Interviewer: The target is a phage protein from Coriobacteriia.

Target sequence: MEDISTQFEANGKTYEVKYSFKRIEMYEASHRPVMASFAQNGGSFGLAELRDLVAYGLMVEGGGYVSPQQGRAMAENLIDENGYLAVFQTVAAALERDCGFFFKTQSA

Starting antibody Fv, numbered sequentially along each chain: VH: EVQLVQSGAEVKKPGESLKISCKGSGYTYKELWIGWVRQMPGEGLEWLGIILIIFSATKYSPSFQGQVTISVDKSINTAYLHWSSLKASDTAMYFCARPETKSILLPWLSKGLDPWGQGTLVTVSS VL: EIQMTQSPSTLSASVGDRVTITCRASQSVDYNLAWYQQKPGKAPKLLIYKADKLASGVPSRFSASGSGTEFTLTISGLQPDDFATYYCQQNSLFQSAFGQGTKVEIK

The predicted pose of the binder on its target:
């Protein structure tokens, strides 16, 4: 399996991009639905969408989620420092790990 | 184990419509990425685009955007390549292929395209 | 758009020869490069992924190297089964492109 880190370090602290049903609900309350955006963008997210997906998933190791304002600022720095593709891969990996409810299929 | 089976060869006239298929088997999920590749007679391989079946997320090669439509029928795990009006220049062998990966959202972490379908020859002549 | 250029276009060789095929990218693709073998009337077969890693079941006489913009595929001790056309493919997250191909023919 491809191993993509969903953790990064900043200011001497470790952060992880981590989601839950509740965090996705909070994100979607003011954004286009995550998978609809992914489909409309041909398998990616827009820059502002990626930033905000990071912001809503940022958790301090041993603590809780950061504030929305802090999360967006940190997400912008992550994208500036690591590039769009690295951050996109982190978000995608976290979504697959944490949001199985997007990917469950029922055909029969 | 994983197989891609394509529809049979087609002989058509310019202006006709056509839809060819690529059906996956051996998969337990409808989250497959299926890519399409064209090979014109005597020529090399050309990337056309890719689709994620579960969400119909489609990305076309810039050279082919607007020339052909990639679509899916999720209920039968089948991807399609569709022309509304064929041209003689559409004459080619068309392959489907799958990125070898278990990631749903990251097909580009794949080990490349494996497996490939057997190919569908499309002949368009007046 | 990243363009992939292969050389040579055609290569004549004998069984037992060492042959080398080159693929050049117009921009860096890091290690995101695959090699395929295709025989007439057949689908391509994956040989190499991530620039230098052998796909499952591929004979060890095949090897590859490179990164960035320059890549090579080498067949050491050419066999009758190796007369085919070879393609490189760059495979970045948002686009992909094939080289134009190199046909390896019997001398």
């Amino acid at each position: 399996m491809e191993d993509i880190s969903t953790q990064f370090e900043a200011n001497g602290k470790t952060y992880e991009v981590k989601y839950s049903f509740k965090r996705i609900e909070m994100y979607e309350a003011s954004h286009r639905p995550v998978m609809a955006s992914f489909a409309q963008n041909g398998g990616s997210f827009g820059l502002a969408e990626l930033r905000d997906l990071v912001a809503y998933g940022l958790m301090v190791e041993g603590g809780g989620y950061v504030s929305p304002q802090q999360g967006r600022a940190m997400a912008e720095n992550l994208i500036d420092e690591n590039g769009y593709l690295a951050v996109f891969q982190t978000v995608a990996a976290a979504l697959e790990r944490d949001c199985g409810f997007f990917f469950k299929t029922q055909s029969a | 184990e994983v197989q891609l089976v394509q529809s049979g060869a087609e002989v058509k006239k310019p202006g006709e419509s056509l839809k060819i298929s690529c059906k996956g088997s051996g998969y337990t999920y409808k989250e497959l990425w299926i890519g399409w590749v064209r090979q014109m007679p005597g020529e090399g391989l050309e990337w056309l685009g890719i689709i994620l079946i579960i969400f119909s997320a489609t990305k076309y090669s810039p050279s082919f955007q607007g020339q052909v439509t990639i679509s899916v029928d999720k209920s039968i795990n089948t991807a399609y390549l569709h022309w509304s009006s064929l041209k003689a220049s559409d004459t080619a062998m068309y392959f489907c292929a799958r990125p070898e990966t278990k990631s749903i959202l990251l097909p580009w972490l794949s080990k490349g395209l494996d497996p490939w379908g057997q190919g569908t020859l499309v002949t368009v002549s007046s | 758009e990243i363009q992939m250029t292969q050389s040579p276009s055609t290569l004549s060789a004998s069984v037992g020869d060492r042959v080398t095929i080159t693929c050049r990218a117009s921009q860096s693709v890091d290690y995101n490069l695959a090699w395929y073998q295709q025989k007439p009337g057949k689908a391509p077969k994956l040989l190499i992924y991530k620039a230098d890693k052998l796909a499952s079941g591929v004979p060890s006489r095949f090897s590859a190297s490179g990164s960035g913009t320059e890549f090579t595929l080498t067949i050491s001790g050419l066999q009758p089964d190796d007369f085919a056309t070879y393609y490189c493919q760059q495979n970045s997250l948002f686009q992909s492109a094939f080289g134009q191909g190199t046909k390896v023919e019997i001398k």

Designer: Every structure and binding outcome here is computed, not measured.

Interviewer: One candidate pairs heavy T101S with K102E. T101 has no steady target contact, while K102 rests against target M1. What happens?

Designer: Computed binding holds level, so the starting sequence remains the working design. S101 makes no steady contact either, and E102 only grazes M1, suggesting that the lysine's contact matters little.

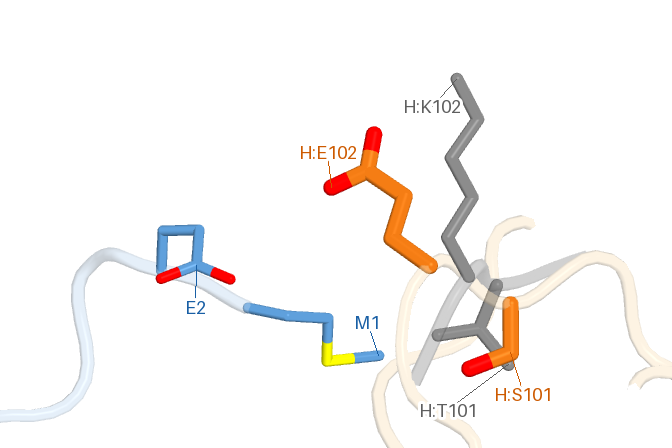
Heavy K102E and T101S near target M1 and E2, with old side chains gray, new ones orange and target residues blue. The close-ups each come from a single predicted structure, whose polar contacts are dashed; only those that persist from model to model count as bonds in the text.

Interviewer: What about heavy F55I and L109Y? F55 lies against target M35 and F103, and L109 against I4.

Designer: The candidate ranks about the same and is set aside. I55 shifts to target F38, while Y109 keeps I4 and adds packing and a hydrogen bond with D3. Gains and losses may cancel.

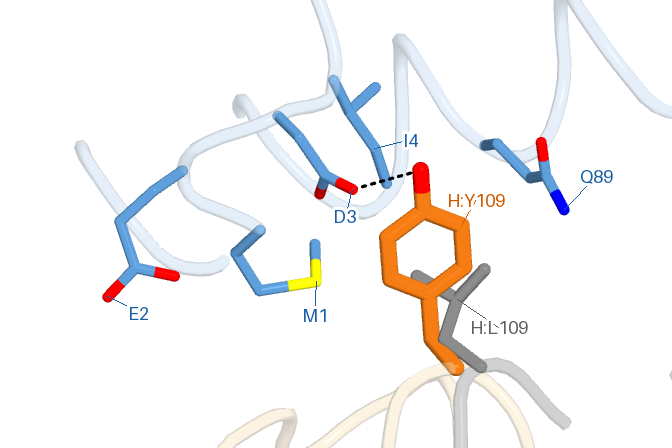
Heavy L109Y with target M1, D3 and I4.

Interviewer: Take heavy K30Q, E31K and I104V. K30 touches target T105 and S107, E31 brushes F103 and T105, and I104 meets F103 while hydrogen-bonding to E96 through its backbone.

Designer: Computed binding goes up, and this becomes the working design. Q30 keeps T105, V104 preserves both contacts, and K31 settles against F103 and T105. Heavy F55 also gains target F102. Lysine's long hydrocarbon stem may suit that patch, though no replacement can be credited alone.

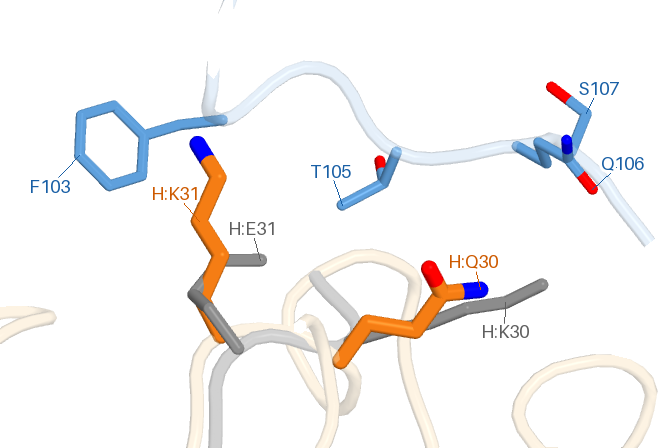
Heavy K30Q and E31K with target F103, T105, Q106 and S107.

Interviewer: Next come heavy F55Y, A57S and L109F. F55 now contacts target M35, F102 and F103, A57 sits against F38 and A39, and L109 touches I4.

Designer: It is a poorer predicted binder. Y55 and S57 hydrogen-bond to the backbone of target F102 and G43, respectively, but lose their packing on F102, F103 and F38. F109 moves to Q89. The new hydroxyls may not repay the lost nonpolar contact.

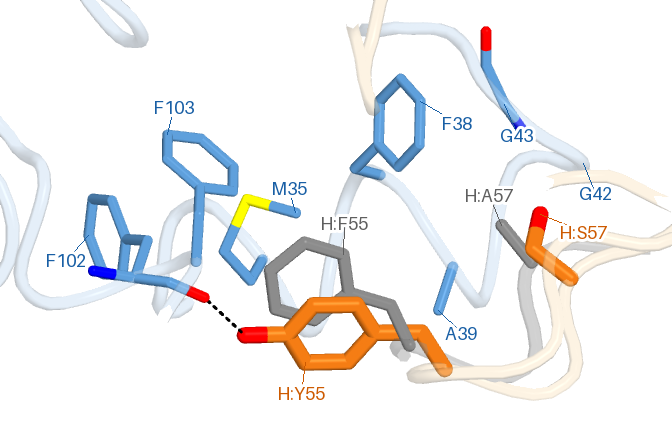
Heavy F55Y and A57S with target M35, F38, G43, F102 and F103.

Interviewer: And heavy I54W, L106F and L109V? I54 leans on target F103, L106 on F88, Q89 and A92, and L109 on I4.

Designer: That ranks far lower. The model cannot place the antibody reliably, so there are no new contacts to read. Crowding by the larger rings at 54 and 106 is one possibility.

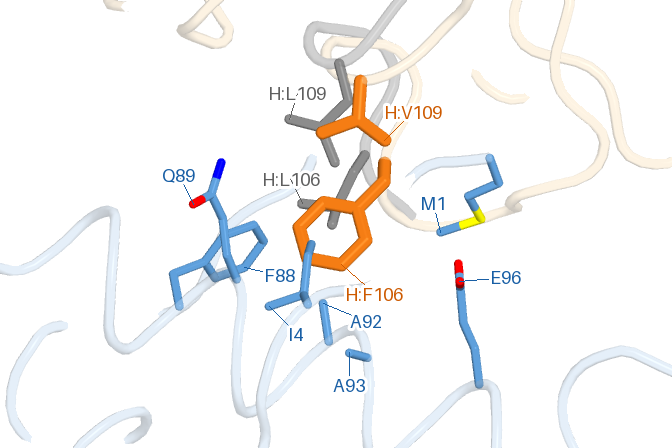
Heavy L106F and L109V with target I4, F88, Q89 and A92.

Interviewer: Consider heavy Y29F and T58I. Y29 has no steady target contact, and T58 skims target A39 and G42.

Designer: This pair comes out ahead in the prediction and joins the working design. F29 still lacks steady contact and I58 skims the same residues, so the contacts don't explain the gain.

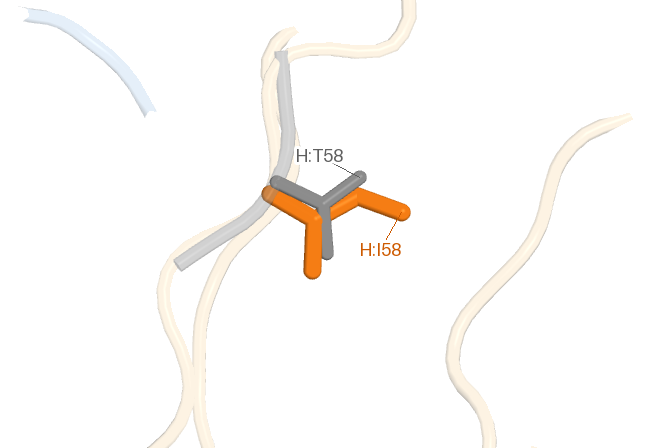
Heavy T58I, with no target residue close enough to be drawn.

Interviewer: How do heavy A57T and light N32Y fare? A57 sits against target F38 and A39, while N32 has no lasting contact.

Designer: Computed binding goes down. T57 adds target G42 to alanine's contacts, Y32 grazes Q89, and light F94 picks up G43. Nothing in those additions accounts for the drop.

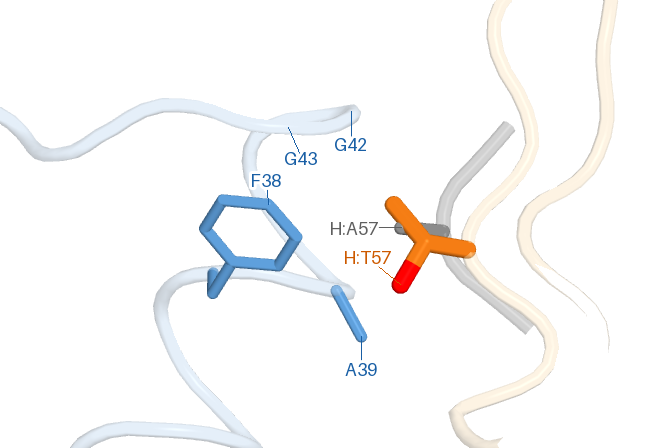
Heavy A57T with target F38, A39 and G42.

Interviewer: Suppose heavy A57T, at that same spot, comes with light Y31N and F94G. Y31 makes no steady contact, and F94 rests on target S44 and Y84.

Designer: The candidate is less likely to bind, by the model. T57 again reaches G42, while neither N31 nor G94 holds a contact. Losing the ring at 94 plausibly costs something, despite a new salt bridge between heavy K102 and target E2.

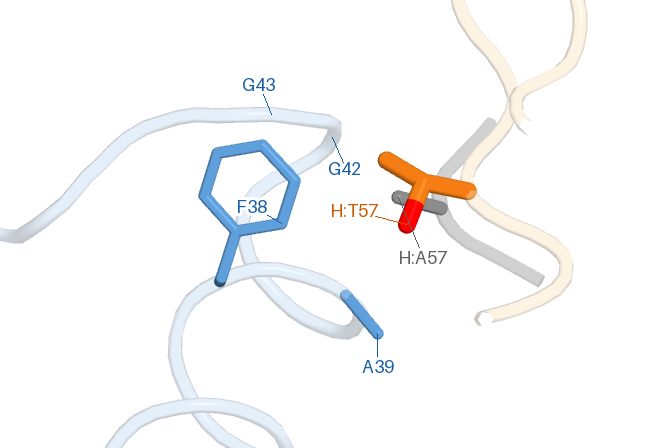
Heavy A57T beside target F38, A39, G42 and G43.

Interviewer: What if heavy A57T accompanies heavy L113F and light D52S, replacing two residues without steady target contacts?

Designer: It ranks lower. F113 and S52 remain out of steady contact, and T57 again adds G42. Every threonine candidate here falls behind, as does the serine one, hinting that this spot prefers small, nonpolar alanine. Other replacements accompany each, so that remains an inference.

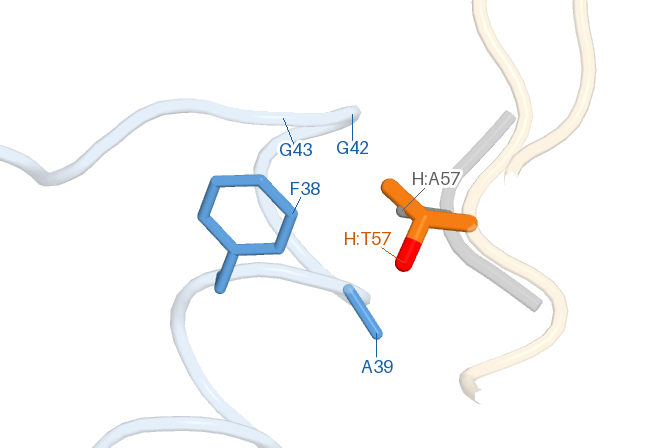
Heavy A57T and neighboring target F38, A39 and G42.

Interviewer: Now heavy K102L, S103G and L105Y. K102 grazes target E96, and S103 touches M1 and hydrogen-bonds to E96. L105 nestles among F38, A92, L95, E96 and F103, with a backbone hydrogen bond to E96.

Designer: Computed binding falls sharply, and no trustworthy pose emerges. Tyrosine may be too bulky for leucine's largely hydrophobic niche, while glycine removes serine's hydroxyl and could loosen the loop.

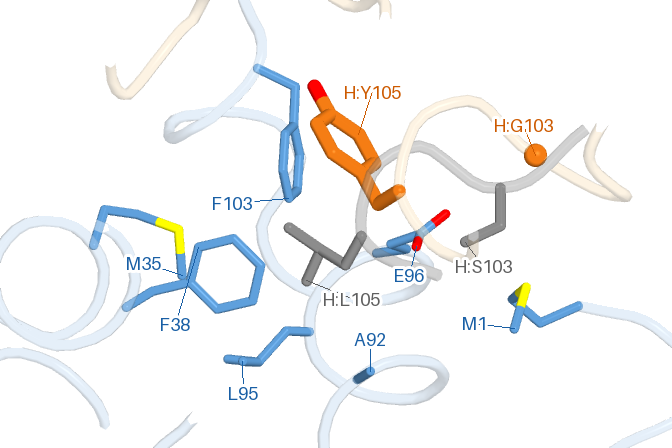
Heavy L105Y and S103G laid onto the earlier design's pose, with target F38, A92, L95, E96 and F103.

Interviewer: What of heavy I58F, K102Q and S103Q? I58 skims target A39 and G42, K102 grazes E96, and S103 has its M1 contact and E96 hydrogen bond.

Designer: That makes a far poorer predicted binder. F58 stays marginal and Q102 meets M1, but Q103 merely brushes I4, A92, A93 and E96. The hydrogen bond is gone, perhaps because glutamine is too long to put its donor where serine does.

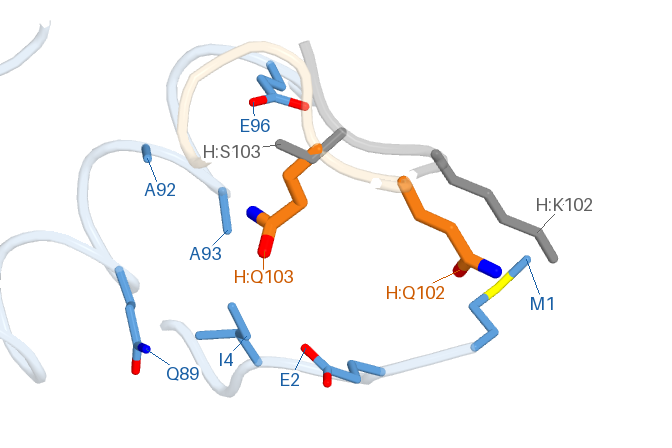
Heavy S103Q and K102Q with target M1, I4, A92, A93 and E96.

Interviewer: Then heavy K59R and L105I. K59 hardly reaches target G42, while L105 fills the niche around F38 and L95.

Designer: The prediction puts it behind. R59 hydrogen-bonds to target S44 and the backbone of N41 and G42. However, I105 loses L95 and the backbone bond to E96, and heavy W33 leaves F38. Isoleucine branches closer to the backbone than leucine, which may spoil the fit.

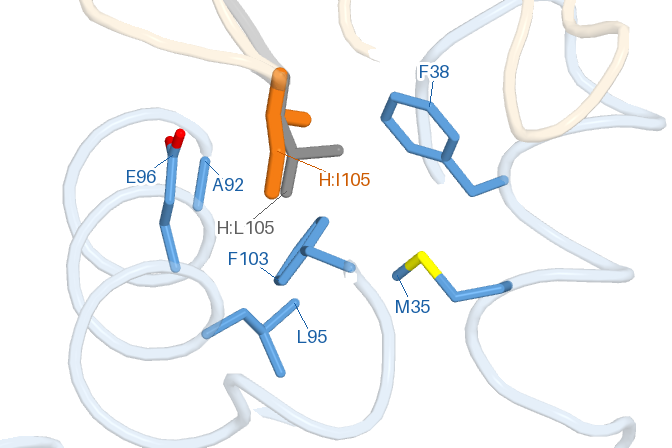
Heavy L105I with target F38, A92, L95, E96 and F103.

Interviewer: How about heavy K31S, W33L and F55Y? K31 lies on target F103 and T105, W33 on F38, and F55 on M35, F102 and F103.

Designer: By the model, it is much less likely to bind. S31 and L33 lose steady contact, and Y55 again keeps M35 but trades aromatic packing for a hydrogen bond to the F102 backbone. Uncovering several target phenylalanines together probably hurts.

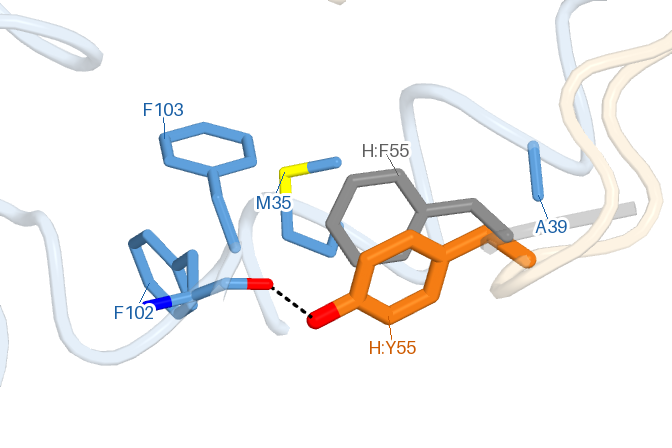
Heavy F55Y with target M35, F102 and F103.

Interviewer: And heavy S103M with V104A? S103 touches target M1 and hydrogen-bonds to E96, while V104 meets F103 and bonds to E96 through its backbone.

Designer: Computed binding goes down. M103 lies against A93 and E96 without serine's hydrogen bond. A104 keeps its backbone bond but no longer reaches F103, and heavy L105 loses its packing on E96. Any of these losses could contribute.

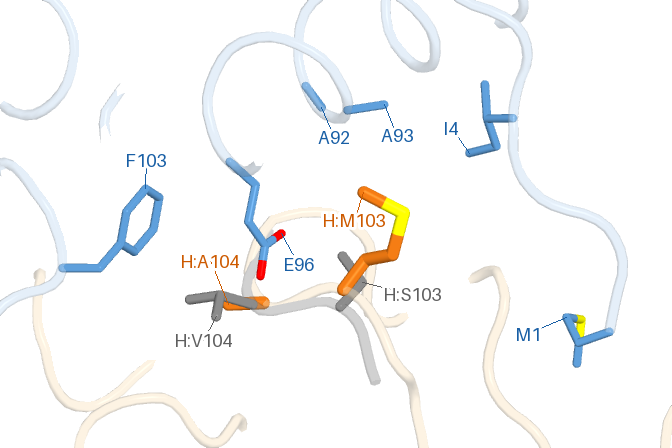
Heavy S103M and V104A with target A93, E96 and F103.

Interviewer: Light A55D and S96I replace residues with no steady target contact. What follows?

Designer: The ranking is essentially unchanged, and the working design stays. Neither new residue engages the target, which probably explains the indifference.

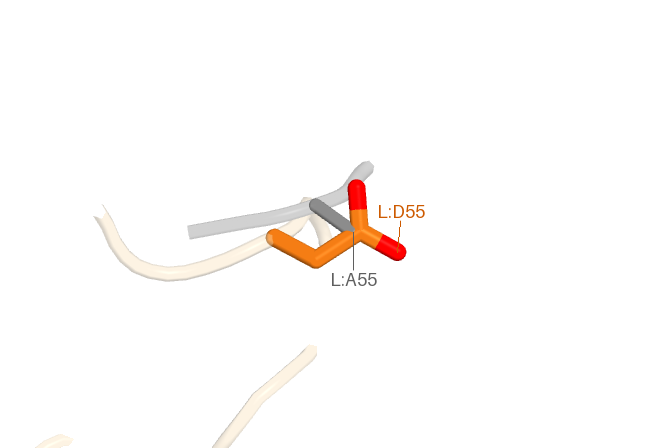
Light A55D, with no target residue near enough to be drawn.

Interviewer: Which design is best overall?

Designer: The one carrying heavy Y29F, K30Q, E31K, T58I and I104V. It is a far better predicted binder than the start, with moderate confidence in its modelled interface.

Its sequence: VH: EVQLVQSGAEVKKPGESLKISCKGSGYTFQKLWIGWVRQMPGEGLEWLGIILIIFSAIKYSPSFQGQVTISVDKSINTAYLHWSSLKASDTAMYFCARPETKSVLLPWLSKGLDPWGQGTLVTVSS VL: EIQMTQSPSTLSASVGDRVTITCRASQSVDYNLAWYQQKPGKAPKLLIYKADKLASGVPSRFSASGSGTEFTLTISGLQPDDFATYYCQQNSLFQSAFGQGTKVEIK

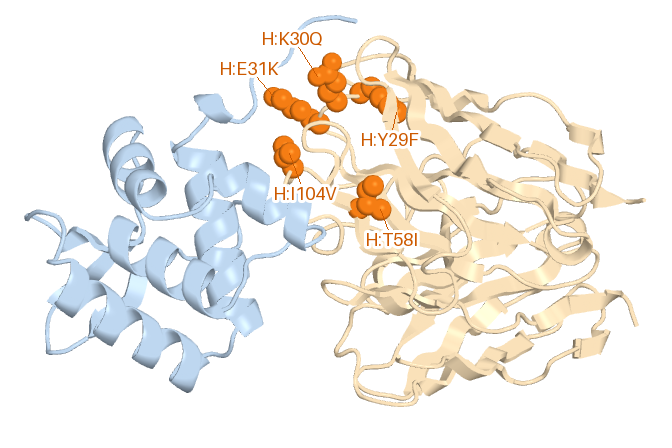
The final complex, with the target pale blue, the binder pale orange and side chains that differ from the start as orange spheres.

Interviewer: What does this target want from a binder?

Designer: The predictions favor nonpolar cover for its hydrophobic surface. Heavy L105 fills the central niche, and L106 lies along target F88, Q89 and A92. Heavy W33, L52 and A57 cover target F38, while heavy K31, I54, F55 and V104 gather around target F103. Light F94 adds a ring against target Y84.

Target E96 takes hydrogen bonds from the small heavy S103 and the backbone at heavy 104 and 105. Although replacements are never tested singly, the predictions argue against longer side chains at heavy 103, reshaping heavy L105, adding hydroxyls at heavy 55 or 57, and stripping rings from heavy 33 or light 94. Extra hydrogen bonds at the rim do not appear to repay lost packing in the center.